Shaping a minibinder against the toxin CcdB

The surface we are covering on CcdB, a toxin from Devosia, takes in its C-terminal helix, a stretch of beta strands and the loops beside them. Our binder is a helical protein of 94 residues. Every structure and outcome here comes from computer prediction, and none has been confirmed by experiment.

The target sequence: MAQFDVYHVDGTLLLDIQTDLLGLFPSRLVAPLRKQDIELSPHHRLNPRLTVLGEPHVLVIQHLSAVRTSILGRPVDNLDRYYDEIKSAYDMIFNGF

The starting binder: SRERIKDLARRIVRGEMSPEEIVEEAVEIIREELEPSEEELERYRQQLERVIVLFASFFGDNQLAAIVYLWLQRNGVLEQANIFFEAMVEAANS

Structure prediction before any mutation:
């Protein structure tokens, strides 16, 4: 498993944002990817629109949770191609744009 | 040290701390590990305080703990972030 791997768990897509520098733990910090919904947020930098499995989704970075690695299974995608957008989103938590 | 960091993570997840208490205790981790100037320490404090205080009613206790974890990681105290994360996960799952 690697940073920005995407998992499908109980009908929800979860993005693994855990840094691999801490990769000795049986848990990952994840945030959900929701299918695009016009009600979610006007804040495109905080909640970027990303294509996952060929379909548009929104990363809800602020809905962080820690999950046991054992529930994740095999990744279905990886969003390293969106590194800048994802990093900008979690930086925006701390910088407040 | 190690036990103070674990205790902080547990208390946050258990909802036992005000936003202001969370910021103050977390900033002490940075002070102890990085020994920053008072000016640098104030910048670390304001960064965390902005998120924790501004969005306290928006976040649940687990999200507040995750924010502290990410803030530690972002600021390069990786061993301490690791210790914090372990305790955070244990407390959330108990």
């Amino acid at each position: 498993m690697a940073q920005f791997d995407v998992y499908h768990v109980d009908g929800t897509l979860l993005l693994d944002i855990q840094t691999d520098l801490l990769g000795l733990f049986p848990s990952r910090l994840v945030a959900p990817l929701r299918k695009q919904d016009i009600e979610l947020s006007p804040h495109h930098r905080l909640n970027p629109r990303l294509t996952v499995l060929g379909e548009p989704h929104v990363l809800v970075i602020q809905h962080l949770s820690a999950v046991r690695t054992s529930i994740l299974g095999r990744p279905v995608d990886n969003l390293d191609r969106y590194y800048d957008e994802i990093k900008s989103a979690y930086d925006m938590i701390f910088n407040g744009f | 040290s190690r036990e103070r960091i674990k205790d902080l993570a547990r208390r946050i997840v258990r909802g036992e701390m005000s936003p202001e208490e969370i910021v103050e205790e977390a900033v002490e981790i940075i002070r102890e590990e990085l020994e920053p100037s008072e000016e640098e320490l104030e910048r670390y404090r304001q960064q965390l305080e902005r998120v924790i205080v501004l969005f306290a009613s928006f976040f649940g206790d687990n999200q507040l703990a995750a924010i502290v974890y990410l803030w530690l990681q972002r600021n390069g105290v990786l061993e301490q972030a690791n210790i914090f994360f372990e305790a955070m996960v244990e407390a959330a799952n108990s």

At the outset, the binder's third helix meets target Ile93 and Phe94. Its fourth runs across target Gln18, Leu29, Leu64 and Phe94, and its fifth lies over target Phe25 and Ser27. All replacements are in the binder, and we compare each mutant with the best so far, the working design.

1. With F55Q, E79R and N82Q together, affinity for the target will probably increase. In helix 3, Phe55 has no steady target contact, whereas Gln55 rests against target Phe97. In helix 5, position 82 moves from target Phe25 to Leu22, and position 79 has no steady contact before or after. We cannot divide the credit among the three, and all enter the working design.

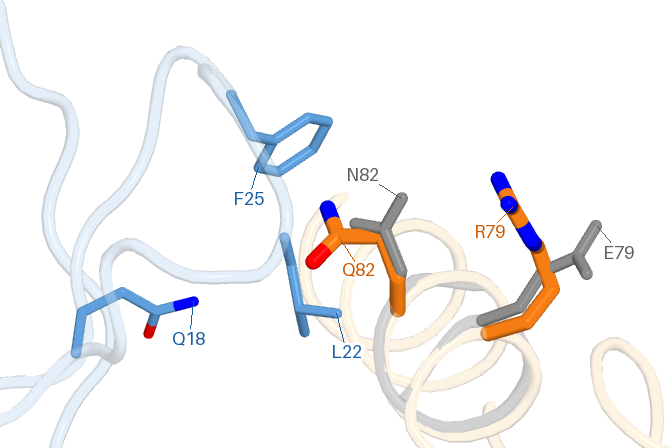
N82Q and E79R near target Gln18, Leu22 and Phe25, with old side chains gray, new ones orange and target residues blue. Dashes in these pictures mark polar contacts in a single prediction; the discussion ignores those that don't recur across predictions.

2. For V51L, the predicted change in binding is a large decrease. Val51, in helix 3, sits against target Ile93 and Phe94, and with leucine the complex can no longer be modelled reliably. Both residues are hydrophobic, so leucine's longer reach and different branching are the likely trouble. We keep valine.

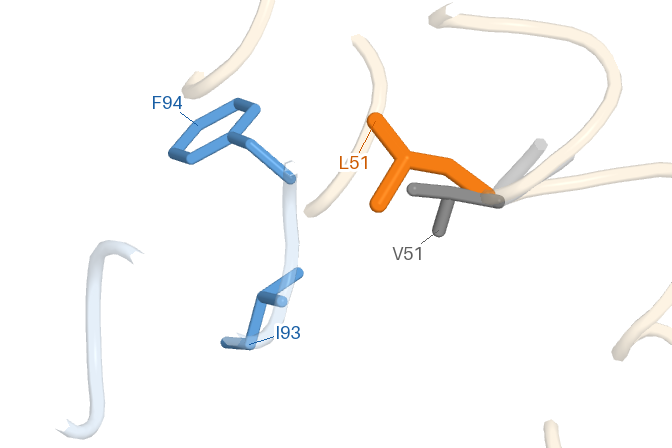
V51L beside target Ile93 and Phe94.

3. The A66N mutant shows reduced binding in the model. Binder Ala66, in helix 4, touches target Leu64. Asparagine keeps that contact, reaches target Leu29 and hydrogen-bonds to the Leu64 backbone, while binder Phe85 loses Leu29. Extra contacts need not help: a larger, polar group may be costly between two leucines. Alanine stays.

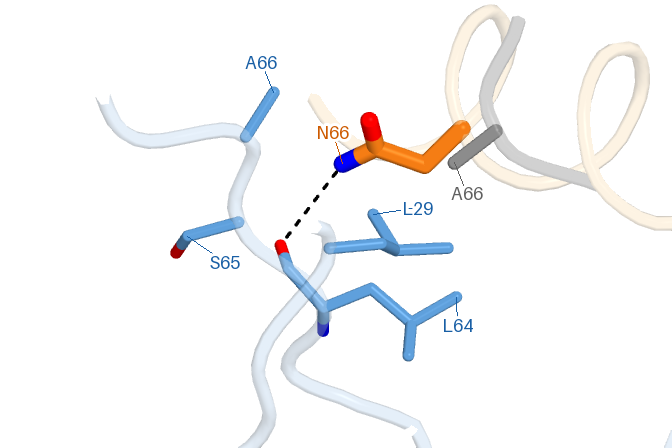
A66N among target Leu29, Leu64, Ser65 and Ala66.

4. The combination of V51L, Q63Y and Y69N is flagged for a probable large loss of affinity. In helix 4 of the working design, Gln63 hydrogen-bonds to the backbone of target Leu64 and Tyr69 to target Gln18. The mutant has no dependable placement. V51L does as badly alone, so we learn little about the other two, and take none forward.

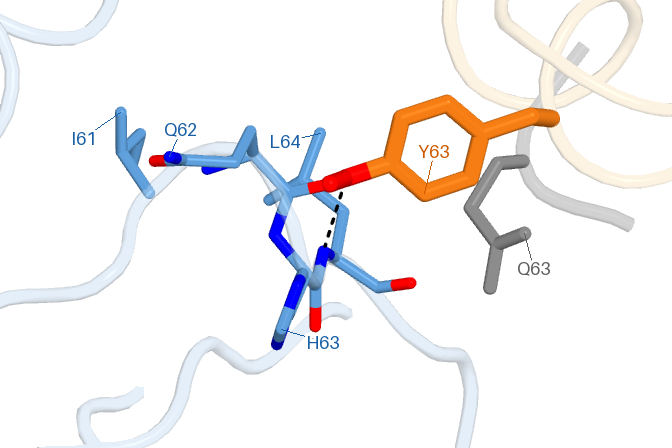
Q63Y near target Gln62, His63 and Leu64.

5. We change the binder by R74I, and a severe impairment of binding is predicted. Arg74, in helix 4, forms a salt bridge with target Asp91 and lies against Phe94. Isoleucine leaves the docking uncertain, plausibly because it offers neither the charge nor the reach. Arginine remains.

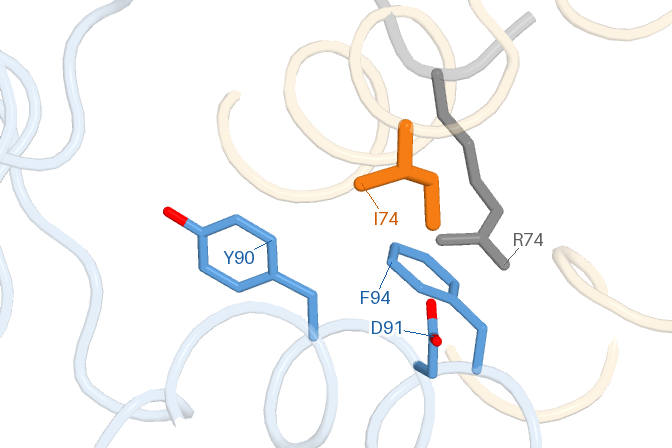
R74I beside target Tyr90, Asp91 and Phe94.

6. With Y69F, affinity will probably decrease. Binder Tyr69 hydrogen-bonds to target Gln18 and presses against both it and Leu29. Phenylalanine keeps Leu29 and picks up Leu22, but loses Gln18, and a backbone hydrogen bond between binder Leu70 and target Tyr90 also goes. The hydroxyl seems to anchor the ring, and we retain it.

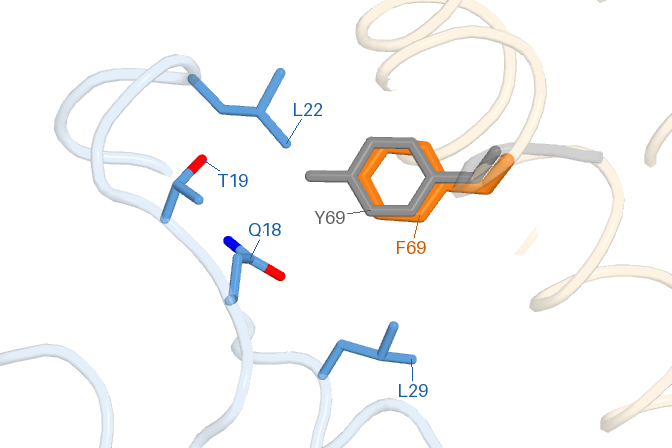
Y69F among target Gln18, Thr19, Leu22 and Leu29.

7. For Q63N, the computed change in binding is a steep fall. Binder Gln63 lies against target Leu64 and bonds to its backbone. Asparagine offers the same amide on a shorter arm, yet no trustworthy complex emerges. Length may matter, though we have no new contacts to tell us why. Glutamine stays.

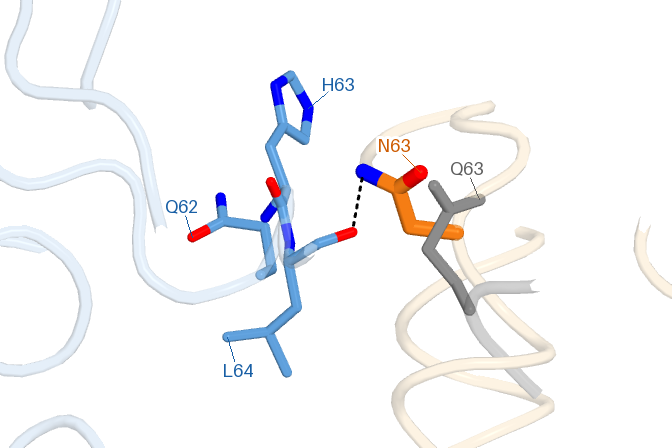
Q63N near target Gln62, His63 and Leu64.

8. The Q73S mutant shows essentially unchanged predicted binding. Gln73, in helix 4, leans on target Thr19, which serine only grazes. Elsewhere, binder Ile67 regains a contact with target Phe94, and binder Gln63 loses its hydrogen bond. The Thr19 contact appears to contribute little, and the working design stands.

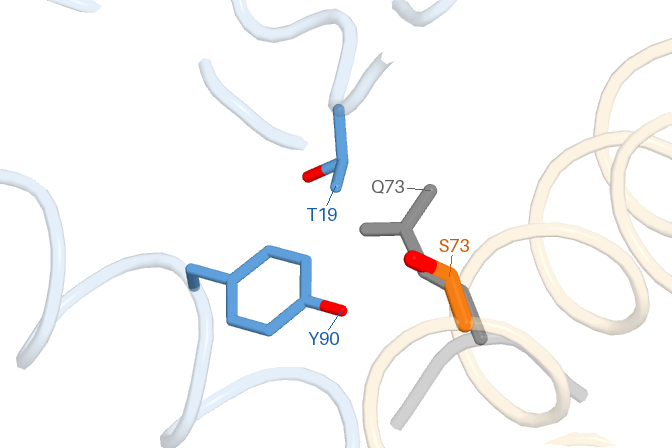
Q73S near target Thr19 and Tyr90.

9. Q73R is flagged for a probable gain in affinity. Arginine keeps the contact with target Thr19 and adds a hydrogen bond to the backbone of target Ile17, presumably because it is a longer donor than glutamine. Binder Ile67 again meets target Phe94, and the Gln63 hydrogen bond again goes, so that bond looks dispensable. Arg73 joins the working design.

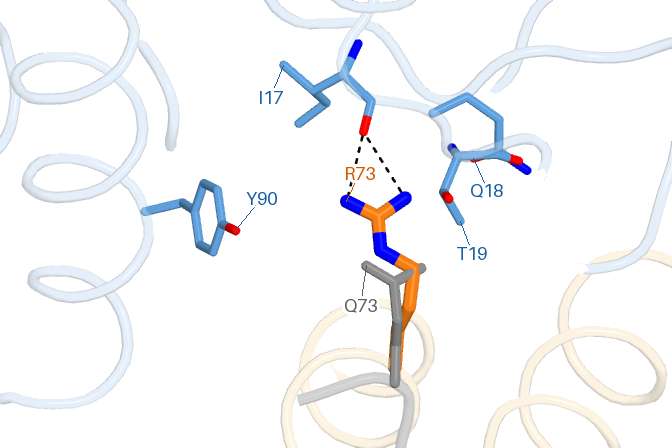
Q73R beside target Ile17, Gln18, Thr19 and Tyr90.

10. We change the binder by A66D, L70M and N93Q, and the expected result is much weaker binding. Before the change, binder Ala66 touches target Leu64, binder Leu70 nestles among target Leu29, Leu64, Tyr90 and Phe94, and binder Asn93 brushes target Arg68. Afterwards the model finds no convincing arrangement. Burying aspartate's charge is a plausible cause, but no replacement is isolated. All three are dropped.

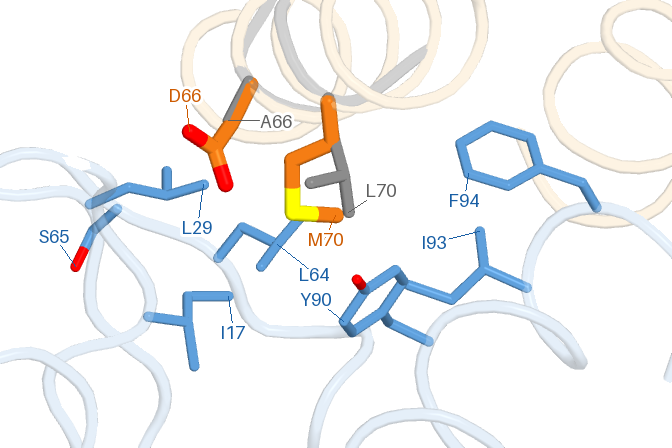
L70M and A66D laid onto the earlier design's pose, near target Leu29, Leu64, Tyr90 and Phe94.

11. With F85Y, affinity will probably drop sharply. Phe85, in helix 5, is surrounded by target Gln18, Phe25, Ser27, Arg28, Leu29 and Ala66. Adding a hydroxyl leaves the binding mode unresolved, which suggests a snug pocket with no room or partner for it. We keep phenylalanine.

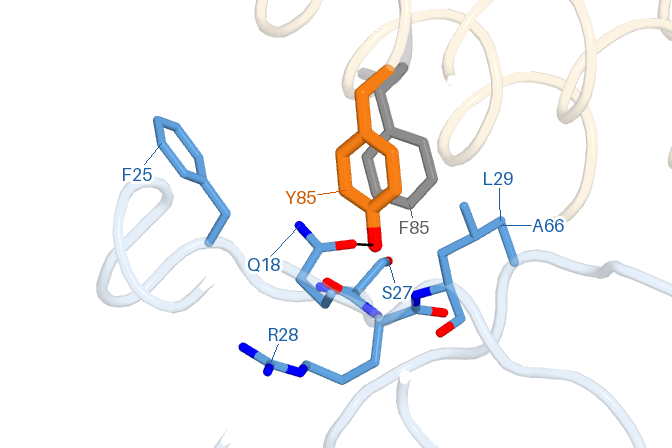
F85Y amid target Gln18, Phe25, Ser27, Arg28, Leu29 and Ala66.

12. For R74Q, R79Y and E86R together, the predicted change is a large decrease in binding. Gln74 loses the salt bridge to target Asp91 and only skims Tyr90 and Phe94. Position 79 gives up a faint contact with target Leu22, while position 86 stays on target Phe25. Binder Gln55 and Arg73 also lose their bonds to the target backbone. The missing salt bridge echoes R74I, though we cannot assign it the blame. None is kept.

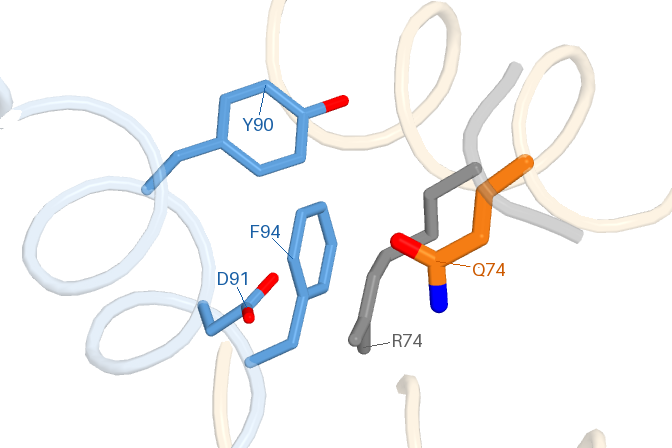
R74Q beside target Tyr90, Asp91 and Phe94.

13. The Y69F mutant, now made with Arg73 present, shows greatly reduced binding in the model. Again the ring trades target Gln18 for Leu22. Binder Gln55 also loses its hydrogen bond to target Phe97, and binder Ile67 slips off target Phe94, although Gln63 recovers its bond. Both backgrounds point to the value of the hydroxyl, so tyrosine stays.

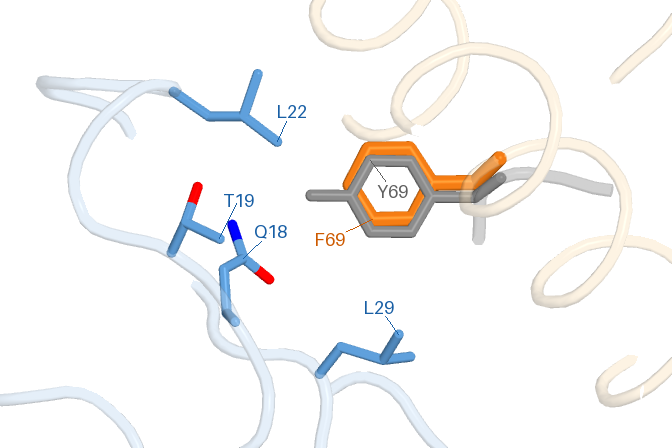
Y69F in the later design, among target Gln18, Thr19, Leu22 and Leu29.

14. I67F is flagged for a likely rise in affinity. Ile67, in helix 4, touches only target Phe94, whereas phenylalanine spreads across target Gln62, Leu64 and Ile93. The broad ring probably fills a largely hydrophobic space that isoleucine leaves open. Phe67 enters the working design.

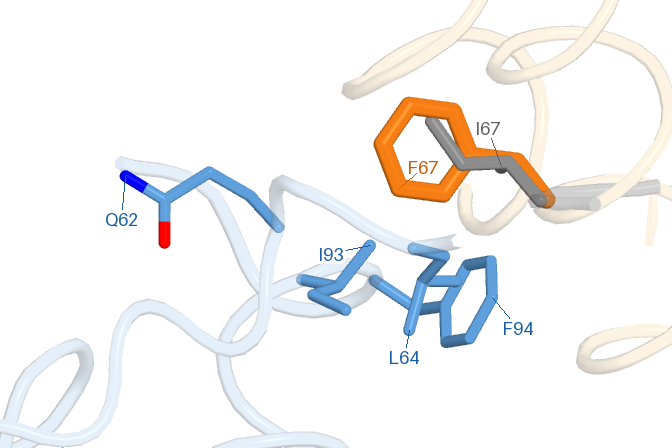
I67F among target Gln62, Leu64, Ile93 and Phe94.

15. We change the binder by K6E, and predicted binding is impaired. This position, in helix 1, has no steady target contact with either side chain, so the contacts do not explain the result. We keep lysine.

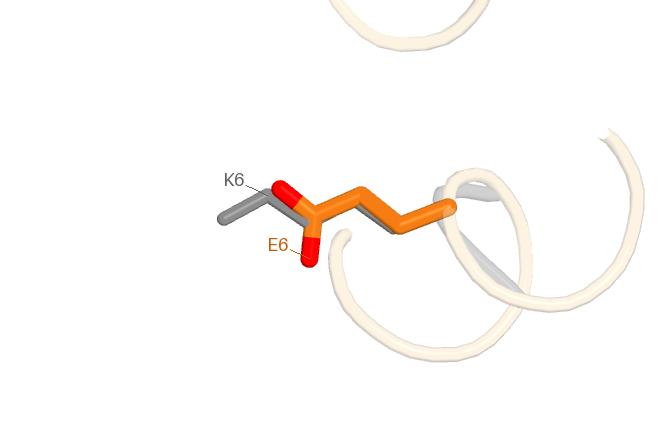
K6E, with no target residue close enough to draw.

16. With M88F, affinity will probably decrease. Met88, in helix 5, only brushes target Ala66, and phenylalanine settles against it. Nearby, binder Gln82 gains target Phe25 and binder Asn93 gains target Arg68, but binder Phe85 loses target Arg28 and binder Val89 loses Phe25. The ring may disturb its neighbors' fit. Methionine stays.

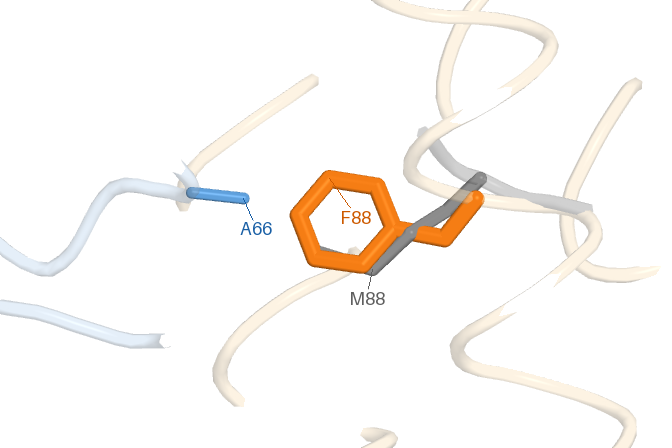
M88F beside target Ala66.

The best design overall is therefore mutant 14, carrying F55Q, I67F, Q73R, E79R and N82Q. Its interface is modelled with confidence, and it is predicted to bind far better than the starting design.

The final binder: SRERIKDLARRIVRGEMSPEEIVEEAVEIIREELEPSEEELERYRQQLERVIVLQASFFGDNQLAAFVYLWLRRNGVLRQAQIFFEAMVEAANS

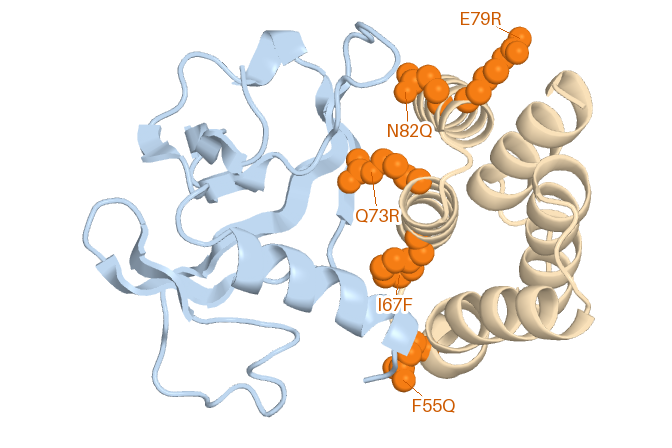
The final complex, with the target pale blue, the binder pale orange and side chains that differ from the start as orange spheres.

So what does this target want? The predictions favor close hydrophobic packing over target Leu64, Ile93 and Phe94, supplied by binder Val51, Ala66, Phe67, Leu70 and Trp71. Size matters position by position: compact at 51 and 66, a broad ring at 67. Binder position 85 favors phenylalanine in the pocket by target Ser27 and Leu29.

Around that core, the predictions favor polar groups that reach a partner: binder Tyr69 to target Gln18, binder Arg73 to the target's Ile17 backbone, and binder Arg74 to target Asp91. Binder Arg50 and Gln55 bond to the backbone at the target's C-terminal end, though neither is tested alone.

In the binder, they argue against leucine at 51, asparagine at 63 or 66, losing the charge at 74, and phenylalanine at 88. They also warn against removing the hydroxyl at 69 or adding one at 85: the same small group is favored where it has a hydrogen-bond partner and disfavored where the ring is already closely surrounded.